A two-helix minibinder against an actinomycete carrier domain-containing protein

The starting design is a 63-residue minibinder that lays two helices across a mostly helical patch on its target, a carrier domain-containing protein from Actinomycetes. Every structure and binding effect described here is computed, not measured.

Target sequence, possibly one domain of the protein: MTVPESQVADELMGFIRTEFLDGDPAGELTDETPLLAWGVLDSFKTARLLSFIEDELGSPIPPAELYAGNFRDIRSIAAMVHANGGRARAARQDTAQ

Starting binder: SLEEKLAHLEEALEFYGGLTVDDYNDAVESGDMEHSKDELKLLKRKVSDIEEAIIETKEAIAQ

Here is the predicted structure of the unmutated complex.
């Protein structure tokens, strides 16, 4: 494991703020914000987020993990990423955990 | 179990497959989203991956 789960959550937070919330000027996003219920994520935005996870975080996600329950909030996404591919392979970094 | 895996895959297909072209067009027309065709391409790729995994999982169950 090369990236702690909390660091994955921080990277997801930054991506979502920048790409989906125009920087989140009201500061309302948390790692427990219900992303699907609030409409922060839809199927299009989730697919773009998955591209970020796979390409930037080096964490391939199996298709069986792509169901909506795993994308409820940032904490859920980070846990899924950490369990499946938080061992970032893109740069061959040592496991940090 | 393979049946749990299949259930998760079918749930994913419903999420991504039922919300593709129509949701994209609606969001663009209403001005709610800043989008590029790259998002649709990524979504179509994910749907294809899920459909392939469903086929493979059903075949494994049938064996």
């Amino acid at each position: 494991m090369t990236v702690p789960e909390s660091q994955v959550a921080d990277e997801l937070m930054g991506f979502i703020r920048t790409e989906f919330l125009d920087g989140d000027p009201a500061g309302e996003l948390t790692d427990e914000t219900p992303l699907l219920a609030w409409g922060v994520l839809d199927s299009f935005k989730t697919a773009r987020l998955l591209s970020f996870i796979e390409d930037e975080l080096g964490s391939p996600i199996p298709p069986a993990e792509l169901y909506a329950g795993n994308f409820r909030d940032i904490r859920s996404i980070a846990a899924m990423v950490h369990a499946n591919g938080g061992r970032a392979r893109a740069a061959r970094q040592d496991t940090a955990q | 179990s393979l049946e749990e895996k299949l259930a998760h895959l079918e749930e994913a297909l419903e999420f991504y497959g039922g919300l593709t072209v129509d949701d994209y067009n609606d969001a663009v027309e209403s001005g709610d989203m800043e989008h590029s065709k790259d998002e649709l391409k990524l979504l179509k790729r994910k749907v294809s991956d899920i459909e392939e995994a469903i086929i493979e999982t059903k075949e494994a169950i049938a064996q």

On the binder's first helix, Lys5, His8, Leu9, Glu11 and Ala12 cover the target's Pro63, Ala64, Leu66 and Tyr67, while Phe15, Tyr16 and Leu19 gather around target Ser43. Binder Tyr24 and Met33 reach target Phe44. The second helix adds nonpolar contacts and salt bridges, from Glu39 to target Arg48 and from Lys46 to target Glu54. This design is the current lead until a candidate improves on it.

The first candidate has alanine in place of the binder's Ser36, a second-helix residue with no steady hold on the target. Predicted affinity is essentially unchanged, and the starting design stays. Alanine makes no lasting contact either, so the lost hydroxyl probably has little role in binding.

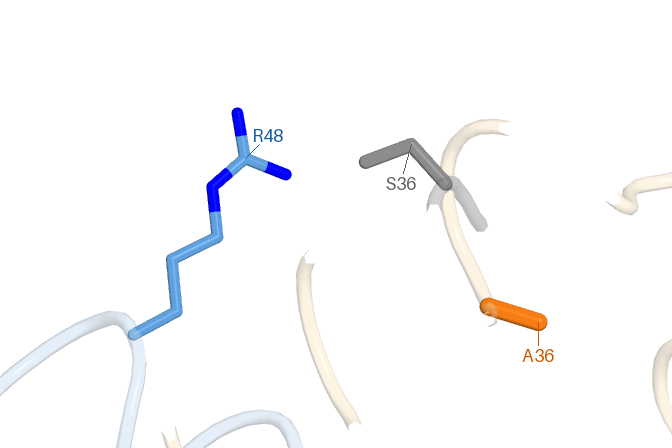
Alanine in place of Ser36 near target Arg48, with the old side chain gray, the new one orange and target residues blue. Each close-up shows one of several predicted models, with close polar atoms joined by dashes; the description keeps to bonds found in a majority of the models.

Next comes leucine in place of Asp23, on the first helix, where the aspartate only grazes target Phe44. Predicted affinity increases greatly, and this becomes the current lead. Leu23 rests against Phe44, and there is a backbone hydrogen bond to target Ser43. Binder His35 and Glu39 also meet Phe44, while Leu19 picks up target Thr46 as Phe15 and Tyr16 let go of it. An aromatic ring is likely better covered by a hydrocarbon than by a carboxylate, which is costly to strip of water.

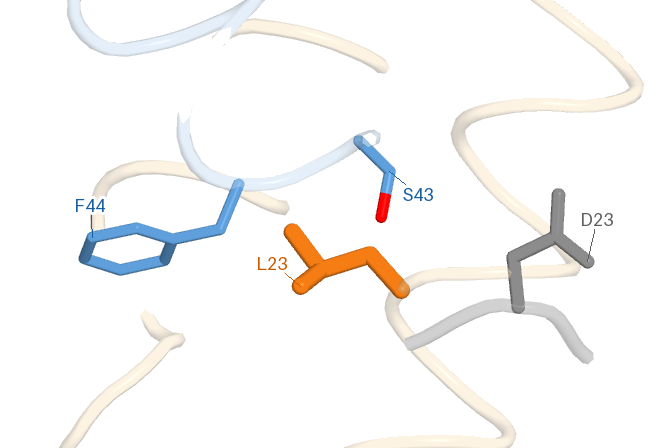
Leucine in place of Asp23 with target Ser43 and Phe44, the old binder laid onto the new pose.

Another candidate puts phenylalanine in place of His8, which lies against Tyr67 in a target loop. A large decrease in predicted affinity follows. The variant has no reliable binding pose, so contacts cannot explain the loss. The histidine's smaller, polar ring may simply suit this spot better.

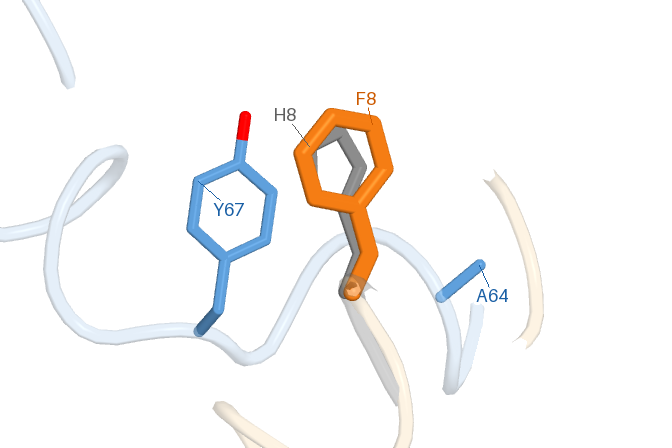
Phenylalanine in place of His8, beside target Ala64 and Tyr67.

Valine in place of Glu11 is paired with leucine in place of Ala12. The glutamate touches target Tyr67, and the alanine both Leu66 and Tyr67. Predicted affinity decreases sharply, and again the binder cannot be placed with confidence. Leucine might crowd a close approach, and valine is less comfortable in a helix, but the two effects cannot be separated.

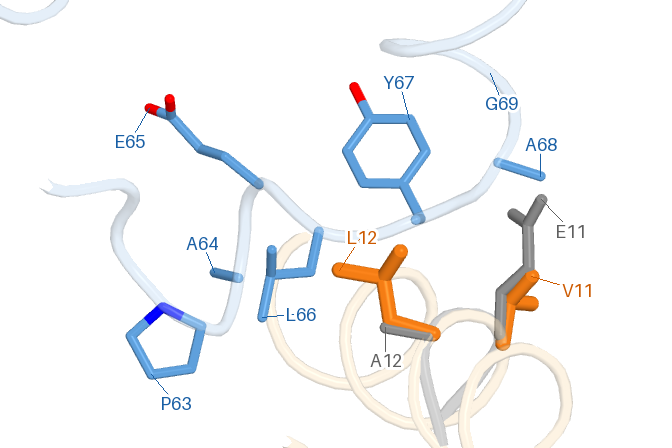
Valine in place of Glu11 and leucine in place of Ala12 near target Pro63 through Gly69, the variant laid onto the earlier design's pose.

The next candidate has valine in place of both Leu9, which covers target Pro63 and Ala64, and Ala12, which faces target Leu66 and Tyr67. Here predicted affinity decreases steeply, with no dependable pose. Both enlargements of Ala12 are consistent with a tight space, although each comes with another edit that could be responsible.

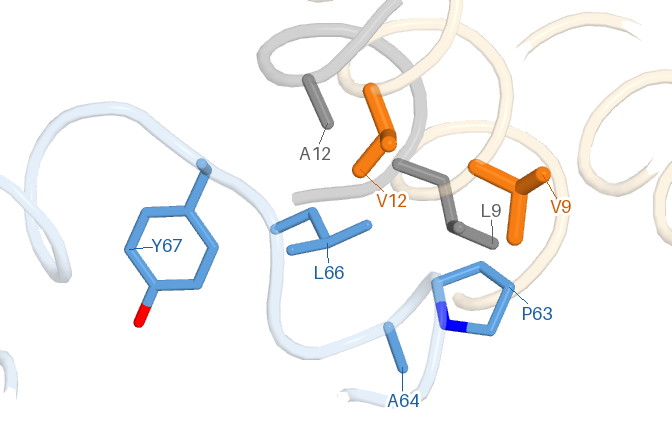
Valine in place of Leu9 and Ala12, with target Pro63, Ala64, Leu66 and Tyr67.

Methionine in place of Glu11 now comes with proline in place of Glu39. In the current lead, Glu11 leans on target Tyr67, and Glu39 on target Phe44, Ala47 and Arg48. Predicted affinity increases, and both edits are carried forward. Met11 keeps the Tyr67 contact, while Pro39 touches only Phe44. Each edit trades a charge for a nonpolar group beside an aromatic ring, a plausible benefit, though neither can be credited alone.

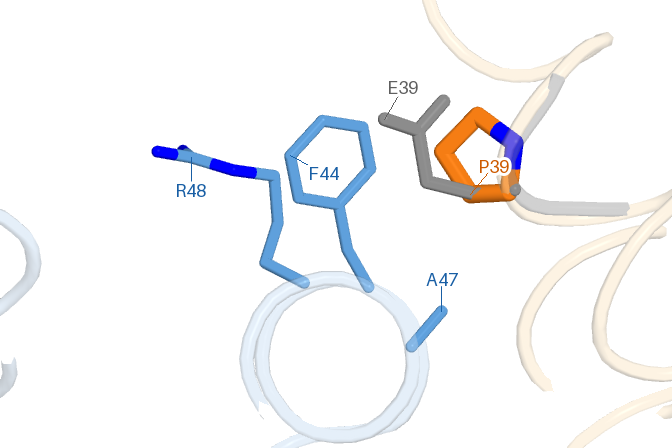
Proline in place of Glu39, with target Phe44, Ala47 and Arg48.

On the second helix, a candidate takes leucine in place of Pro39 and histidine in place of Leu42. The proline sits on target Phe44, and Leu42 on target Ala47 and Leu50. The result is a large decrease in predicted affinity. Leu39 extends to Ala47 and Arg48, and His42 exchanges nonpolar packing for a hydrogen bond to target Glu54. Farther off, binder Lys5 and Ala53 lose target Ala64 and Pro63, which suggests that the binder shifts in its seat.

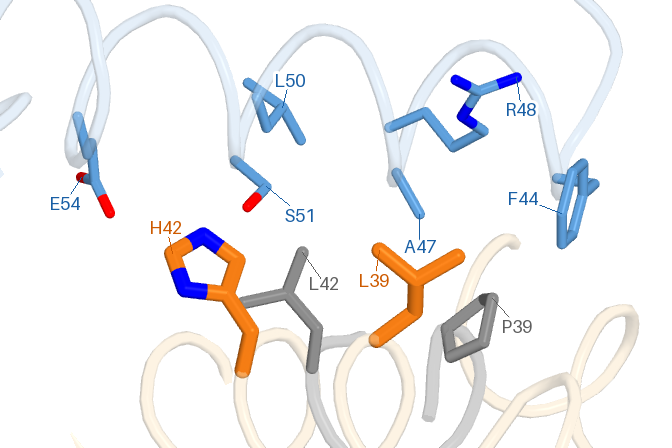
Leucine in place of Pro39 and histidine in place of Leu42, with target Phe44, Ala47, Arg48, Leu50, Ser51 and Glu54.

Back on the first helix, the edit is glutamine in place of Leu19, which nestles against target Ser43 and Thr46. Predicted affinity decreases substantially. Gln19 hydrogen bonds with Ser43 but no longer reaches Thr46. Those bonds probably replace ones already available from water, and do not repay the loss of leucine's fit.

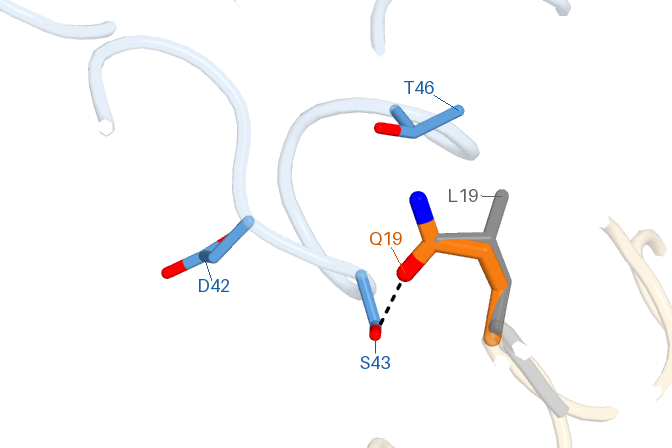
Glutamine in place of Leu19, with target Asp42, Ser43 and Thr46.

A further candidate combines isoleucine in place of Leu9, the residue over target Pro63 and Ala64, with serine in place of Asp22, which just brushes target Ser43. Predicted affinity decreases heavily, and no trustworthy pose emerges. Isoleucine, like the earlier valine, branches close to the backbone and may fit position 9 poorly, but the serine could also be the cause.

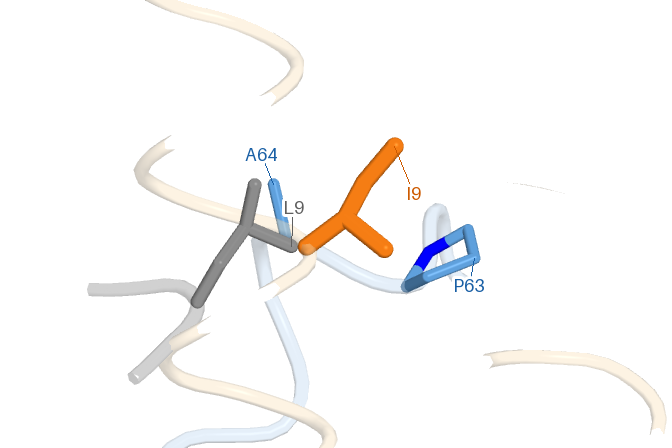
Isoleucine in place of Leu9, with target Pro63 and Ala64.

Then comes arginine in place of the binder's Lys46, which lies along target Leu50 and Leu66 and forms a salt bridge with Glu54. Although the charge is conserved, predicted affinity decreases by a wide margin. Arg46 keeps the same partners and the salt bridge, so the contacts leave this unexplained. Its broad, flat tip may be harder to accommodate.

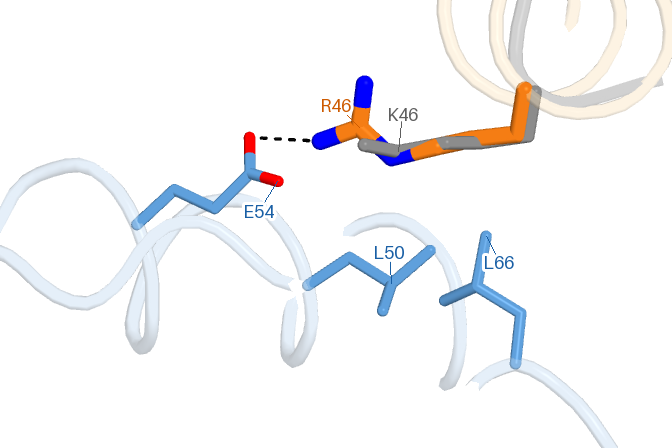
Arginine in place of Lys46, with target Leu50, Glu54 and Leu66.

Leucine in place of Pro39, the residue on target Phe44, is now tried alone. Predicted affinity decreases strongly, so this edit is costly even without His42. Leu39 again reaches target Ala47 and Arg48, as the original glutamate did, and binder Leu42 loses Ala47. A compact residue here may let the neighboring side chains settle better.

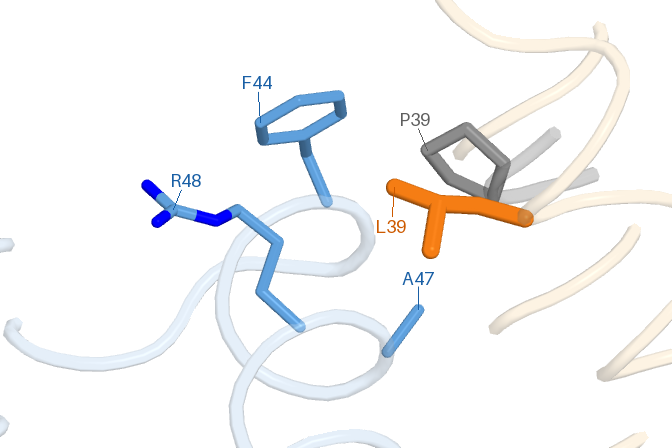
Leucine in place of Pro39, with target Phe44, Ala47 and Arg48.

The following candidate has phenylalanine in place of Leu19, next to target Ser43 and Thr46, and glutamine in place of Ala53, next to target Pro63. There is a large decrease in predicted affinity. Both larger residues keep their predecessors' partners, and binder Phe15 gains target Tyr67 and Phe71. Crowding is possible, but the contacts show no clear cause.

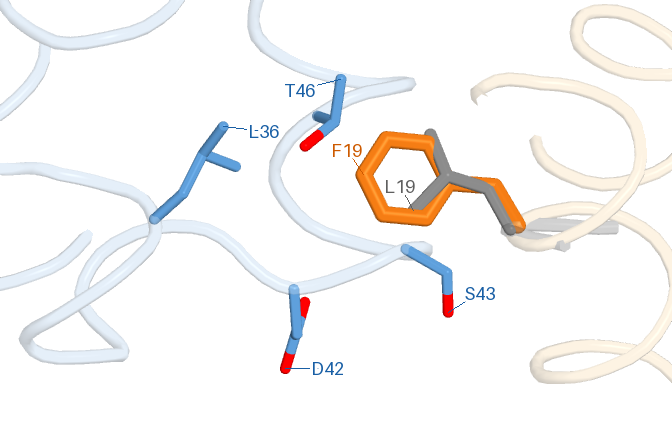
Phenylalanine in place of Leu19, with target Leu36, Asp42, Ser43 and Thr46.

Isoleucine in place of Leu19 rearranges the same atoms against target Ser43 and Thr46. Predicted affinity decreases greatly. Ile19 still touches both, so the difference presumably lies in finer details of shape or in isoleucine's weaker preference for a helix.

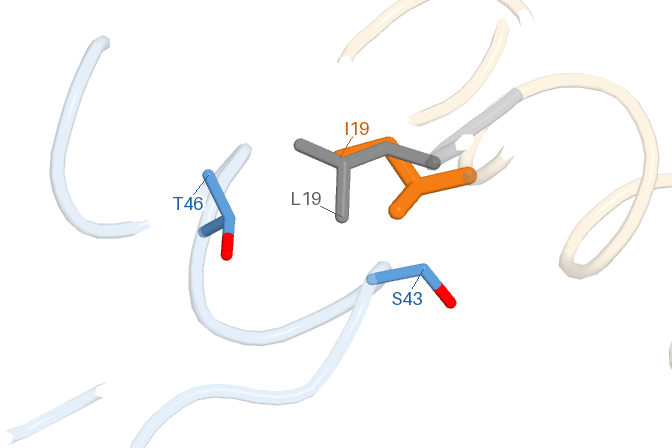
Isoleucine in place of Leu19, with target Ser43 and Thr46.

Phenylalanine in place of Leu19, at the same Ser43 and Thr46 contact, is then tested by itself. Predicted affinity decreases, though less than when Gln53 accompanies it, which hints that the glutamine adds a cost. Phe19 keeps both partners and also reaches target Asp42. With glutamine, isoleucine and phenylalanine all falling short, this site appears to select leucine's shape as well as its nonpolar character.

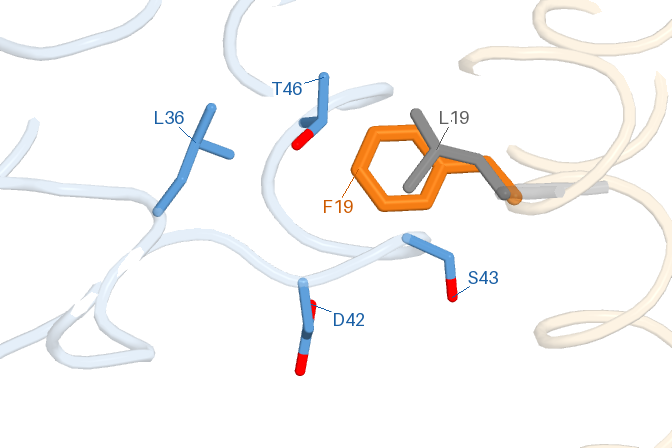
Phenylalanine in place of Leu19 as a single edit, with target Leu36, Asp42, Ser43 and Thr46.

One helical turn away, a candidate has phenylalanine in place of Tyr16, whose ring lies on target Leu50 and Leu66 and whose hydroxyl bonds to the Leu66 backbone. Predicted affinity increases, making this the current lead. Phe16 keeps both leucines without the hydrogen bond. The hydroxyl may cost more to bury among nonpolar groups than its bond returns. Binder Phe15 also gains target Tyr67 and Phe71, but does so in several weaker candidates too, so that alone is unlikely to explain the gain.

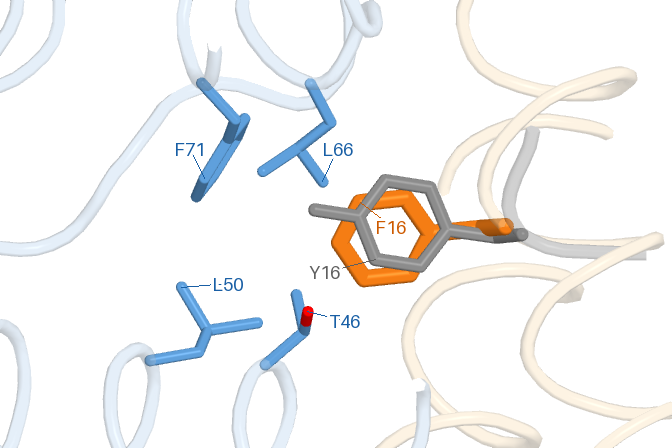
Phenylalanine in place of Tyr16, with target Thr46, Leu50, Leu66 and Phe71.

Glutamate in place of Phe16 is then combined with phenylalanine in place of Leu19. The old residues cover target Leu50 and Leu66, and target Ser43 and Thr46, respectively. Predicted affinity decreases sharply, and no convincing pose remains. A charge between leucines is probably unfavorable, though Phe19 already carries a penalty in the previous lead and may share the blame.

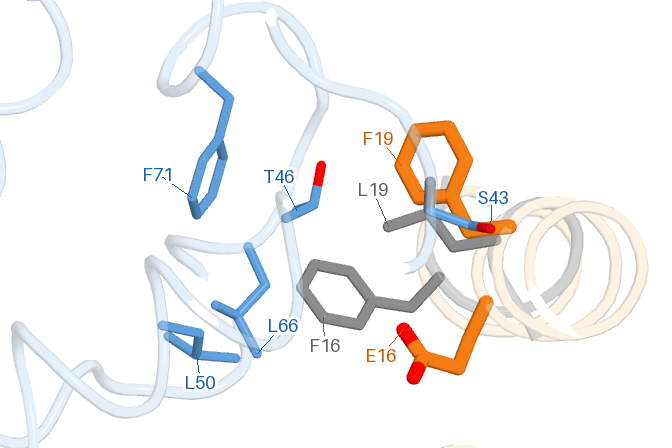
Glutamate in place of Phe16 and phenylalanine in place of Leu19 near target Ser43, Thr46, Leu50, Leu66 and Phe71, the variant laid onto the earlier design's pose.

The best design overall carries Met11, Phe16, Leu23 and Pro39. Its interface is modelled with confidence, and its predicted affinity is far above that of the start.

Final binder: SLEEKLAHLEMALEFFGGLTVDLYNDAVESGDMEHSKDPLKLLKRKVSDIEEAIIETKEAIAQ

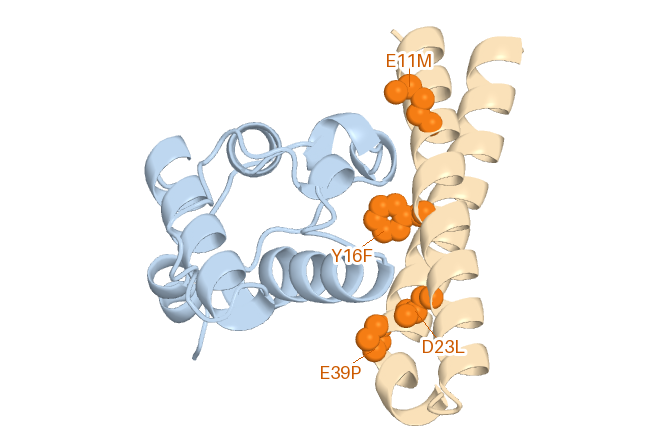
The whole final complex, with the target pale blue, the binder pale orange and the side chains that differ from the start as orange spheres.

Against this target, the predictions favor closely fitted nonpolar side chains. Target Phe44 is best served by leucine at binder position 23, with compact proline at 39. Target Leu50 and Leu66 take phenylalanine at 16, alongside the lysine at 46 that pairs with target Glu54. Target Ser43 and Thr46 prefer leucine at 19. Around target Pro63 through Tyr67, the favored set is His8, Leu9, Met11 and a small Ala12, though the evidence for the last three comes only from paired edits. Binder Phe15 and Leu42 add nonpolar cover, while position 36 accepts serine or alanine.

The predictions argue against a charge at 16 or 23, leucine at 39, phenylalanine at 8, and trading nonpolar packing for hydrogen bonds. Even conservative swaps, isoleucine at 19 and arginine at 46, greatly decrease predicted affinity, so at those positions the exact side chain appears to matter more than its chemical class.